Q: The target is a bacterial Activator of Hsp90 ATPase homologue 1/2-like C-terminal domain-containing protein.

Target sequence: MSSAQSVQVRVTRRFSASPERVFDAWLNPEMVGQWMTGPTVRDEEVLRLAIDPRVGGKFSFFVRRAGEEIDHVGTYLEIDRPRRLVFTWHIDKEGDELSRVTVEITPRDTGCELTLTHEMDAKWADYASRTEQGWATMIDVLVRVLAQG

Starting minibinder: MARMSVSPSGVFNLYVQEGRWSVLLMLFPGDPPDRQDKGLPYRFSPEVREFVRWAAERMYEEYRRRDRRGRRPPREVSEEVLREILREARER

Folding the sequences together gives this model.
């Protein structure tokens, strides 16, 4: 993906949890099922959450939403626990294109701060606000999940 | 490793870790067993695939036996089923 032809959205949130707990929630399918997918986030059923947590490894977050089966897939490009996670992201369907998500976690005096940057081809600029809101909603759930436990 | 739990809605969660893969499968007790291993594009060993198939069959049978009229709360039935399936799994 060329940076000259891309649009970015960015979400930043503070956590009381440690950088390690926040980072690990991205690579644990039971956690992903609590904050990124499933009924806690939107009206959908989770069918499969599969993670191969290595550089070059793949993931599949497969759900049923409004009668439609949707498989969110990608490949891990960088895994630097607990500071940085980079992966590709797209829906496994004809015509959808890869985008790139970067998660950076910075320790703070207490807890940490997560910044997510989602970079997509500029032709998707009209969807940037929805993409940002979607991540913000999911990450807000993660903040709450990790505060409780 | 493998373990099972029941969601608030009564869906069975089957967590499997084999090698580097961590997979959470949702097994729906109302679905026939042959539909419950759909979406397994990942190469589990034959042993793990056999276990998933066995668990799905037993869950389907036990759930139907305990709630033939479909009137009981799903989570309650699924928790009863899970206790039985876990007992049987230890005896395998």
């Amino acid at each position: 993906m060329s940076s000259a032809q891309s649009v970015q959205v960015r979400v930043t949130r503070r956590f009381s949890a440690s950088p390690e707990r926040v980072f690990d929630a991205w690579l644990n399918p039971e956690m992903v099922g609590q904050w990124m997918t499933g009924p806690t986030v939107r009206d959908e059923e989770v069918l499969r959450l599969a993670i191969d947590p290595r550089v070059g490894g793949k993931f599949s977050f497969f759900v049923r939403r409004a009668g439609e089966e949707i498989d969110h897939v990608g490949t891990y490009l960088e895994i630097d626990r607990p500071r940085r996670l980079v992966f590709t992201w797209h829906i496994d369907k004809e015509g959808d294109e890869l985008s790139r998500v970067t998660v950076e976690i910075t320790p703070r005096d207490t807890g940490c701060e997560l910044t997510l940057t989602h970079e997509m081809d500029a032709k998707w600029a009209d969807y940037a606000s929805r993409t940002e809101q979607g991540w913000a909603t999911m990450i807000d759930v993660l903040v709450r999940v990790l505060a409780q436990g | 490793m493998a373990r099972m739990s029941v969601s608030p809605s009564g869906v069975f969660n089957l967590y499997v870790q084999e090698g580097r893969w961590s997979v959470l499968l949702m097994l729906f007790p109302g679905d026939p067993p042959d539909r419950q291993d759909k979406g397994l594009p990942y190469r589990f060993s034959p042993e793990v695939r056999e276990f998933v198939r066995w668990a799905a069959e037993r869950m389907y049978e036990e759930y139907r036996r305990r709630d033939r009229r479909g009137r009981r709360p799903p989570r309650e039935v699924s928790e009863e089923v899970l206790r039985e399936i876990l007992r049987e799994a230890r005896e395998r």

A: Every structure and binding outcome discussed here is a computational prediction, not a measurement.

Q: The first trial is S22I. The binder's strand residue S22 rests against target P29 and makes a backbone hydrogen bond with target I51. What happens?

A: The edit is predicted to be tolerated, with no gain, so the starting design stays. I22 keeps those contacts, though binder K38 loses its salt bridge to target E69. Backbone pairing probably matters more here than serine's hydroxyl.

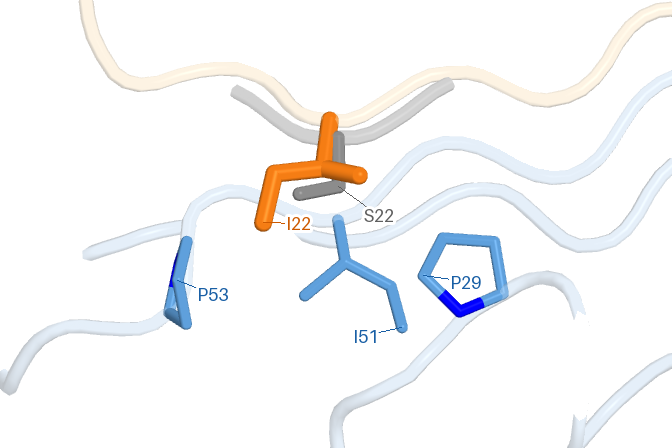
S22I beside target P29, I51 and P53, with the old side chain gray, the new one orange and target residues blue. Throughout, dashed lines are the polar contacts of just the one model drawn; the discussion ignores those that don't recur across predictions.

Q: What about S22Y with L24D? On the same binder strand, L24 touches target P29, E30 and L49, pairing backbones with L49.

A: Together they are predicted to be damaging. The binder can no longer be placed reliably. Aspartate may be repelled by target E30 or sacrifice hydrophobic contact, but the bulky tyrosine could also be responsible.

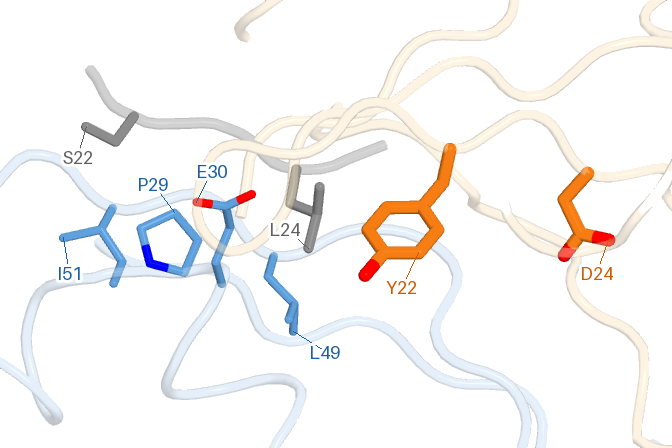
S22Y and L24D laid onto the earlier design's pose, near target P29, E30, L49 and I51.

Q: R3, on the binder's first strand, forms a salt bridge with target E30. How does R3K fare?

A: Lysine is predicted to be tolerated, but is not carried forward. It makes no lasting target contact, which suggests this salt bridge is dispensable.

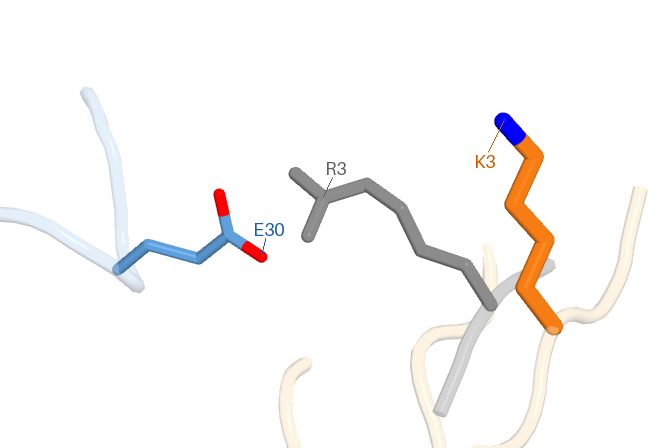
R3K near target E30.

Q: And R3E, reversing the charge that faces target E30?

A: That edit is predicted to be damaging, and the binder's placement becomes uncertain. Since lysine loses the bridge harmlessly, repulsion between the glutamates is the likelier cause.

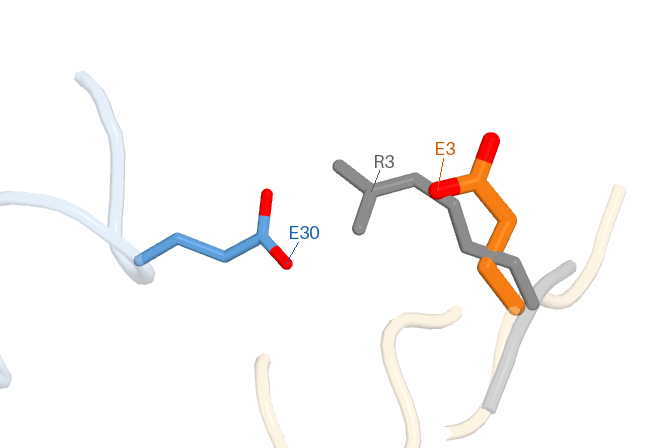
R3E laid onto the earlier design's pose, near target E30.

Q: Y15, on the binder's second strand, lies against target P29 and E30. What does Y15N do?

A: It is predicted to be damaging. No dependable arrangement of the complex emerges. Small, polar asparagine probably cannot cover the surface that the ring does.

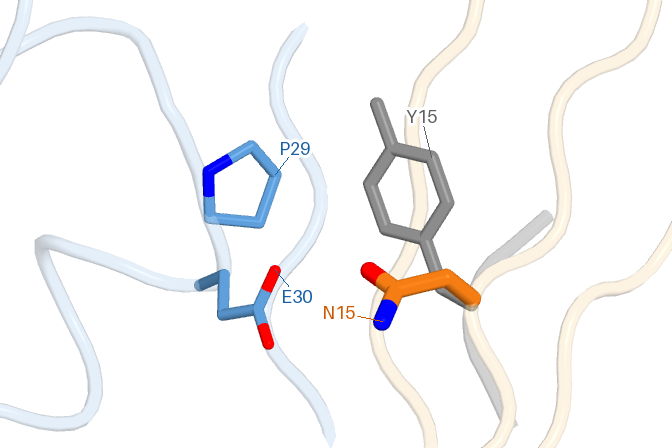
Y15N with target P29 and E30.

Q: W21, on the binder's third strand, touches target A50, I51, D52 and K58. What comes of W21A?

A: This edit is predicted to be strongly advantageous and gives the best design so far. A21 touches only target D52, and binder K38 loses its bridge to target E69. However, binder R20 and P41 reach target P53 and A50 respectively, and binder D31 gains a salt bridge with target R64. Removing the bulky ring may let the surrounding interface settle.

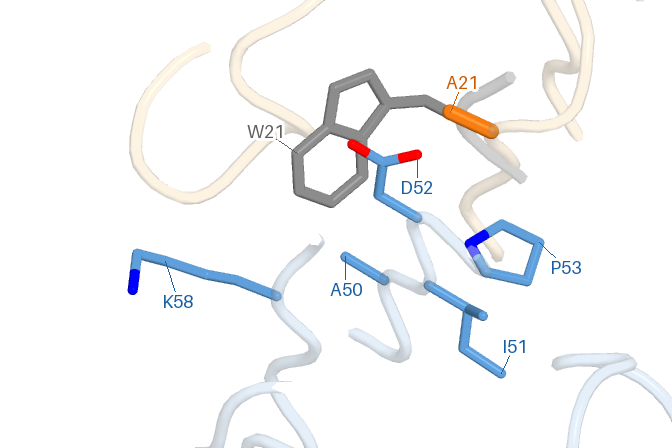
W21A among target A50, I51, D52, P53 and K58.

Q: Building on that, what if A21R replaces the alanine beside target D52?

A: Arginine is predicted to be damaging, so alanine stays. R21 bridges to target D52 but sits near the positive target R54. Binder Y15, M26 and Y42 pick up contacts, while binder D31 loses its bridge to target R64. As with tryptophan, size may be the trouble, here compounded by repulsion.

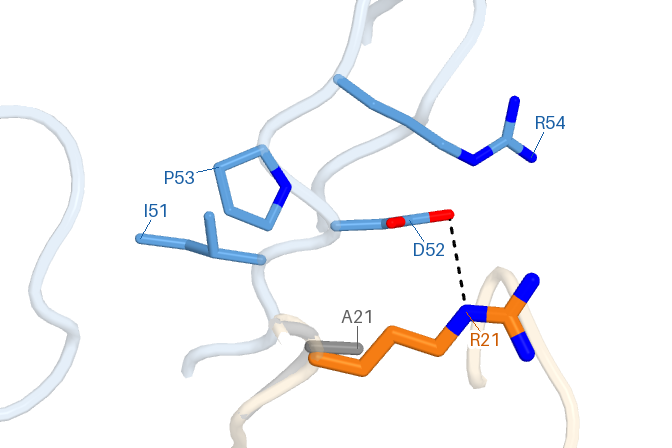
A21R near target I51, D52, P53 and R54.

Q: In the best design so far, the binder's loop residue Y42 has no consistent target contact. How about Y42E?

A: The edit is predicted to be advantageous and is carried forward. E42 only grazes target K58, so direct contact explains little, though attraction between their opposite charges may help.

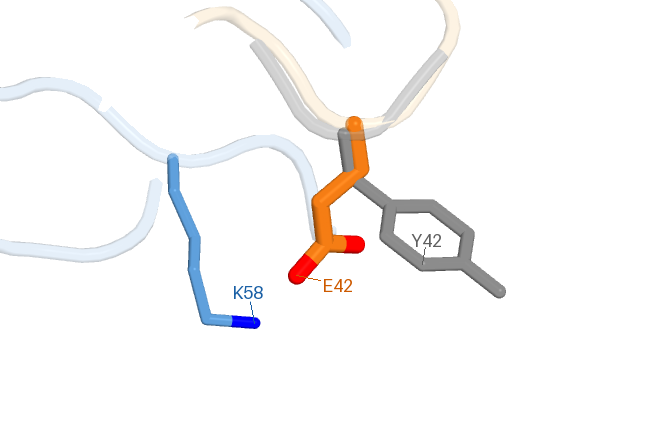
Y42E near target K58.

Q: The next trial combines D31E and D37L. The binder's loop residue D31 bridges to target R64, while D37, in its first helix, holds no steady contact. What is the result?

A: The pair is predicted to be advantageous, and both edits join the best design so far. E31 keeps the bridge, and L37 brushes target R48. Binder R35 gains contact with target F62 and a backbone hydrogen bond to target R48, and binder Y15 regains target P29. Glutamate's longer reach or a better seated helix could explain it; neither edit can be credited alone.

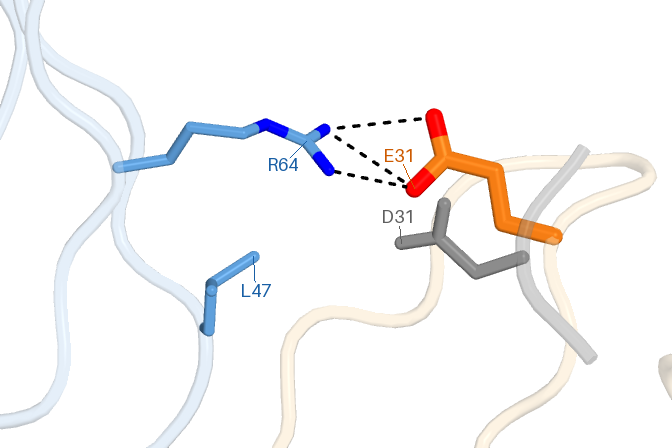
D31E with target L47 and R64.

Q: What about S22A with R43S? Binder S22 still meets target P29 and I51, and the binder's loop residue R43 lies against the like-charged target R54.

A: They are predicted to be tolerated, without improvement, and are not kept. A22 preserves serine's contacts, S43 hydrogen-bonds to target D52 and R54, and binder E42 bridges to target R54. Losses may offset this: binder Y15 and L24 leave target P29, and binder V23 leaves target R48.

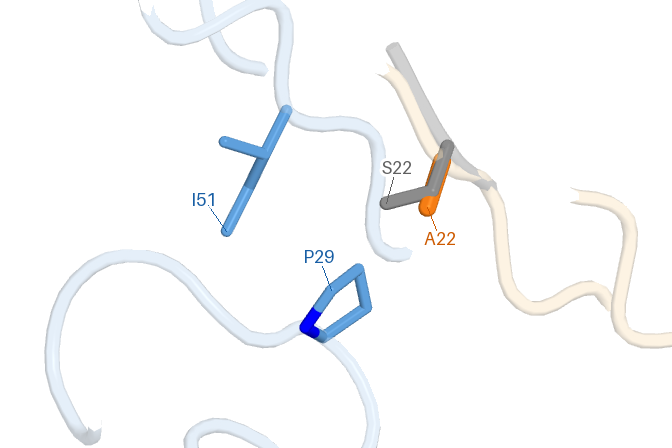
S22A beside target P29 and I51.

Q: Binder E31 forms the salt bridge with target R64. What does E31I do?

A: Isoleucine here is predicted to be damaging. It finds no stable target contact, and binder L24 slips off target P29. Both aspartate and glutamate make the bridge, so the missing negative charge is the likely cost.

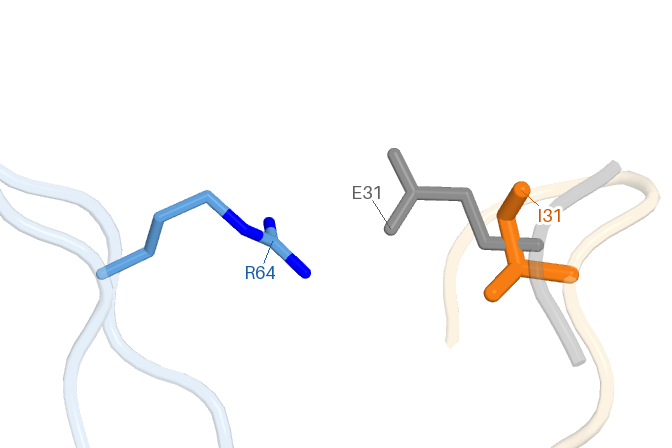
E31I near target R64.

Q: How do Y15L and F28E fare together? Binder Y15 covers target P29 and E30, and the binder's loop residue F28 rests on target E45 and L47.

A: This combination is predicted to be tolerated, leaving the best design so far unchanged. L15 touches only target E30, E28 sits near the like-charged target E45, and binder R43 reaches target D52. Leucine may supply hydrophobic bulk that asparagine lacks. The contacts do not explain why the neighboring negative charges carry no evident cost.

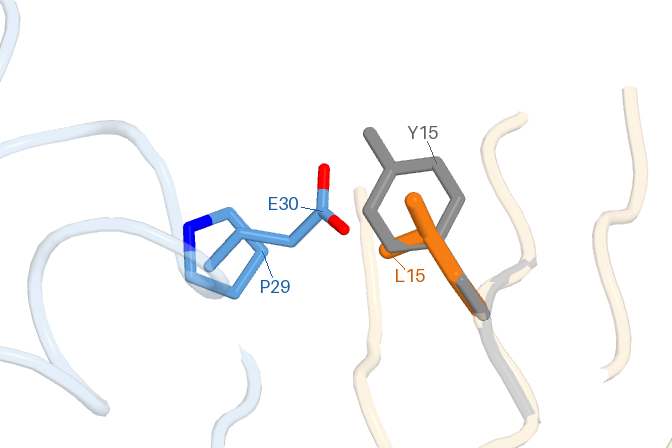
Y15L with target P29 and E30.

Q: The binder's loop residue R20 leans on target P53. What about R20K?

A: The swap is predicted to be tolerated, and is not adopted. K20 keeps that contact, presumably through its similar long side chain, though binder V23 loses touch with target R48.

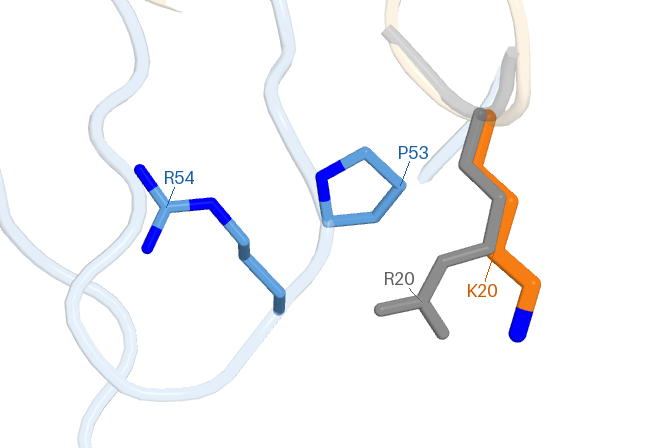
R20K beside target P53 and R54.

Q: Next come F28R and Q36A. Binder F28 touches target E45 and L47. The binder's helix residue Q36 touches target L47, hydrogen-bonds to its backbone, and uses its own backbone to bond with target R48. What follows?

A: Jointly they are predicted to be tolerated, with no advantage, so neither is kept. R28 forms a salt bridge with target E45, A36 retains only the bond to target R48, and binder V23 loses its contact there. The new bridge may balance the losses, or neither side chain may matter much.

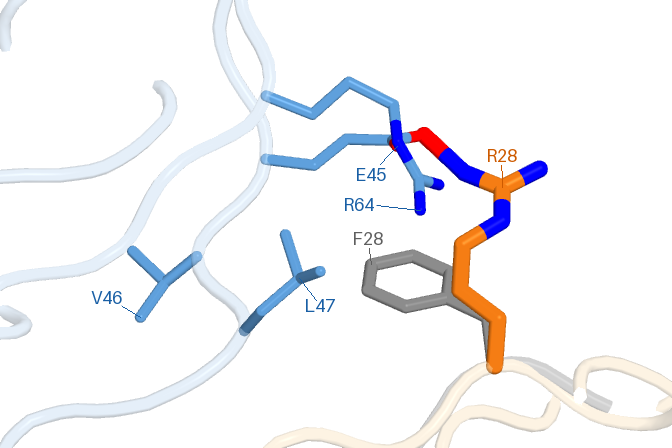
F28R among target E45, V46, L47 and R64.

Q: And R20D with L25V? Binder R20 meets target P53, and L25, on the binder's third strand, lies against target R48.

A: These edits are predicted to be tolerated, but are not carried forward. D20 still meets target P53, V25 just skims target L47, and binder Q36 loses its hydrogen bond to that residue's backbone. The contact at position 20 seems indifferent to charge.

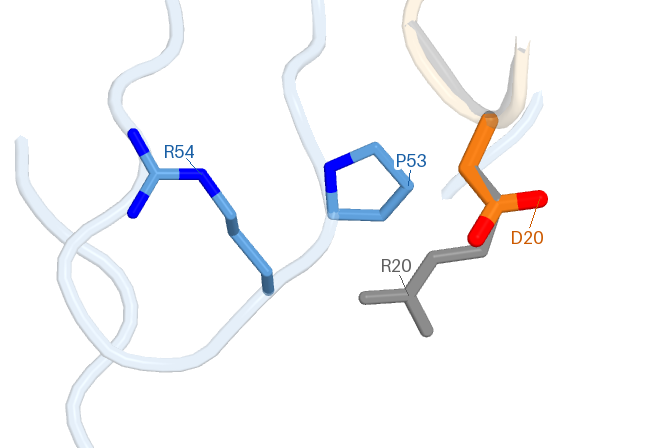
R20D beside target P53 and R54.

Q: What does Q36M do, given binder Q36's hydrogen bonds to target L47 and R48?

A: Methionine is predicted to be tolerated, and glutamine stays. M36 nestles against target L47 and F62 and keeps the backbone bond to target R48, while binder R43 reaches target D52. Hydrophobic contact appears to serve as well as the side-chain hydrogen bond.

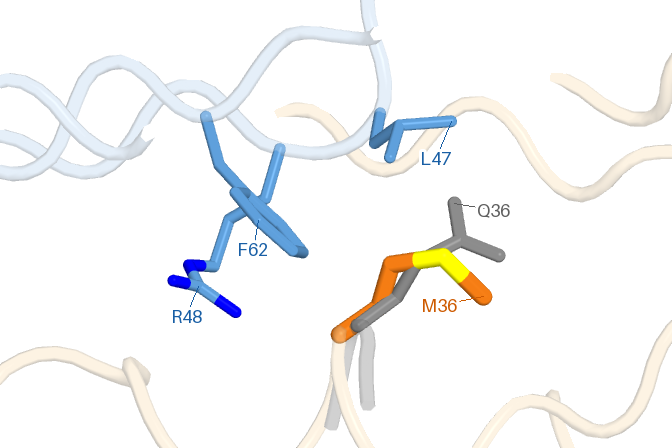
Q36M with target L47, R48 and F62.

Q: And Q36P, replacing the same glutamine beside target L47 and R48?

A: Proline too is predicted to be tolerated, without displacing the best design so far. The backbone bond to target R48 survives, although binder L24 and R35 lose packing against target L49 and E69 respectively. Every residue tried at position 36 keeps that bond, suggesting the backbone matters more than the side chain.

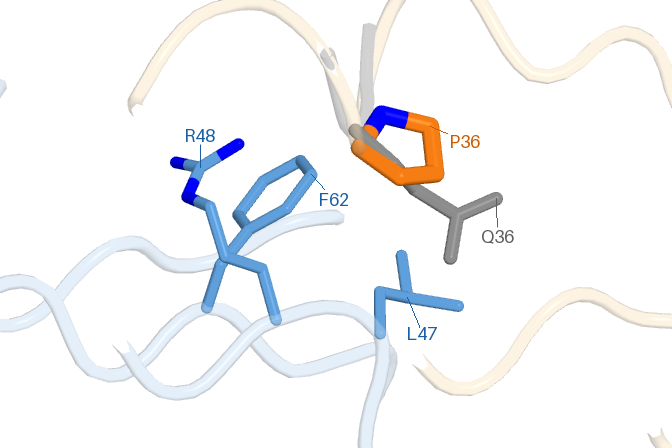
Q36P with target L47, R48 and F62.

Q: Which design is best overall?

A: It carries W21A, D31E, D37L and Y42E. The combination is predicted to be strongly advantageous over the start, with a confidently modelled interface.

Final sequence: MARMSVSPSGVFNLYVQEGRASVLLMLFPGEPPDRQLKGLPERFSPEVREFVRWAAERMYEEYRRRDRRGRRPPREVSEEVLREILREARER

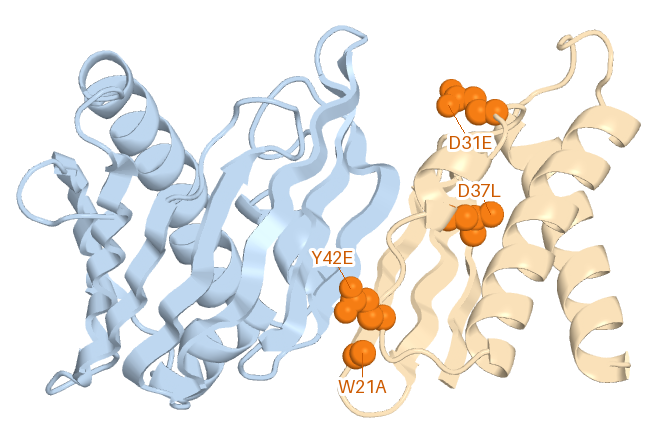
The final complex, with the target pale blue, the binder pale orange and side chains that differ from the start as orange spheres.

Q: What does this target want from a binder?

A: The predictions favor a strand whose positions 22, 24 and 26 pair backbones with target I51, L49 and L47. Around target P29 and E30, they favor hydrophobic cover from binder L24 and a sizable residue such as tyrosine at 15. Binder position 21 does best small, with alanine preferred to tryptophan or arginine.

Acidic side chains suit binder positions 31 and 42, which bridge to target R64 and K58 in the final model, while binder R35 bridges to target E69. Binder positions 20, 28 and 36 appear permissive.

The predictions disfavor glutamate at binder position 3, asparagine at 15, bulk at 21, tyrosine at 22 combined with aspartate at 24, and losing the acid at 31.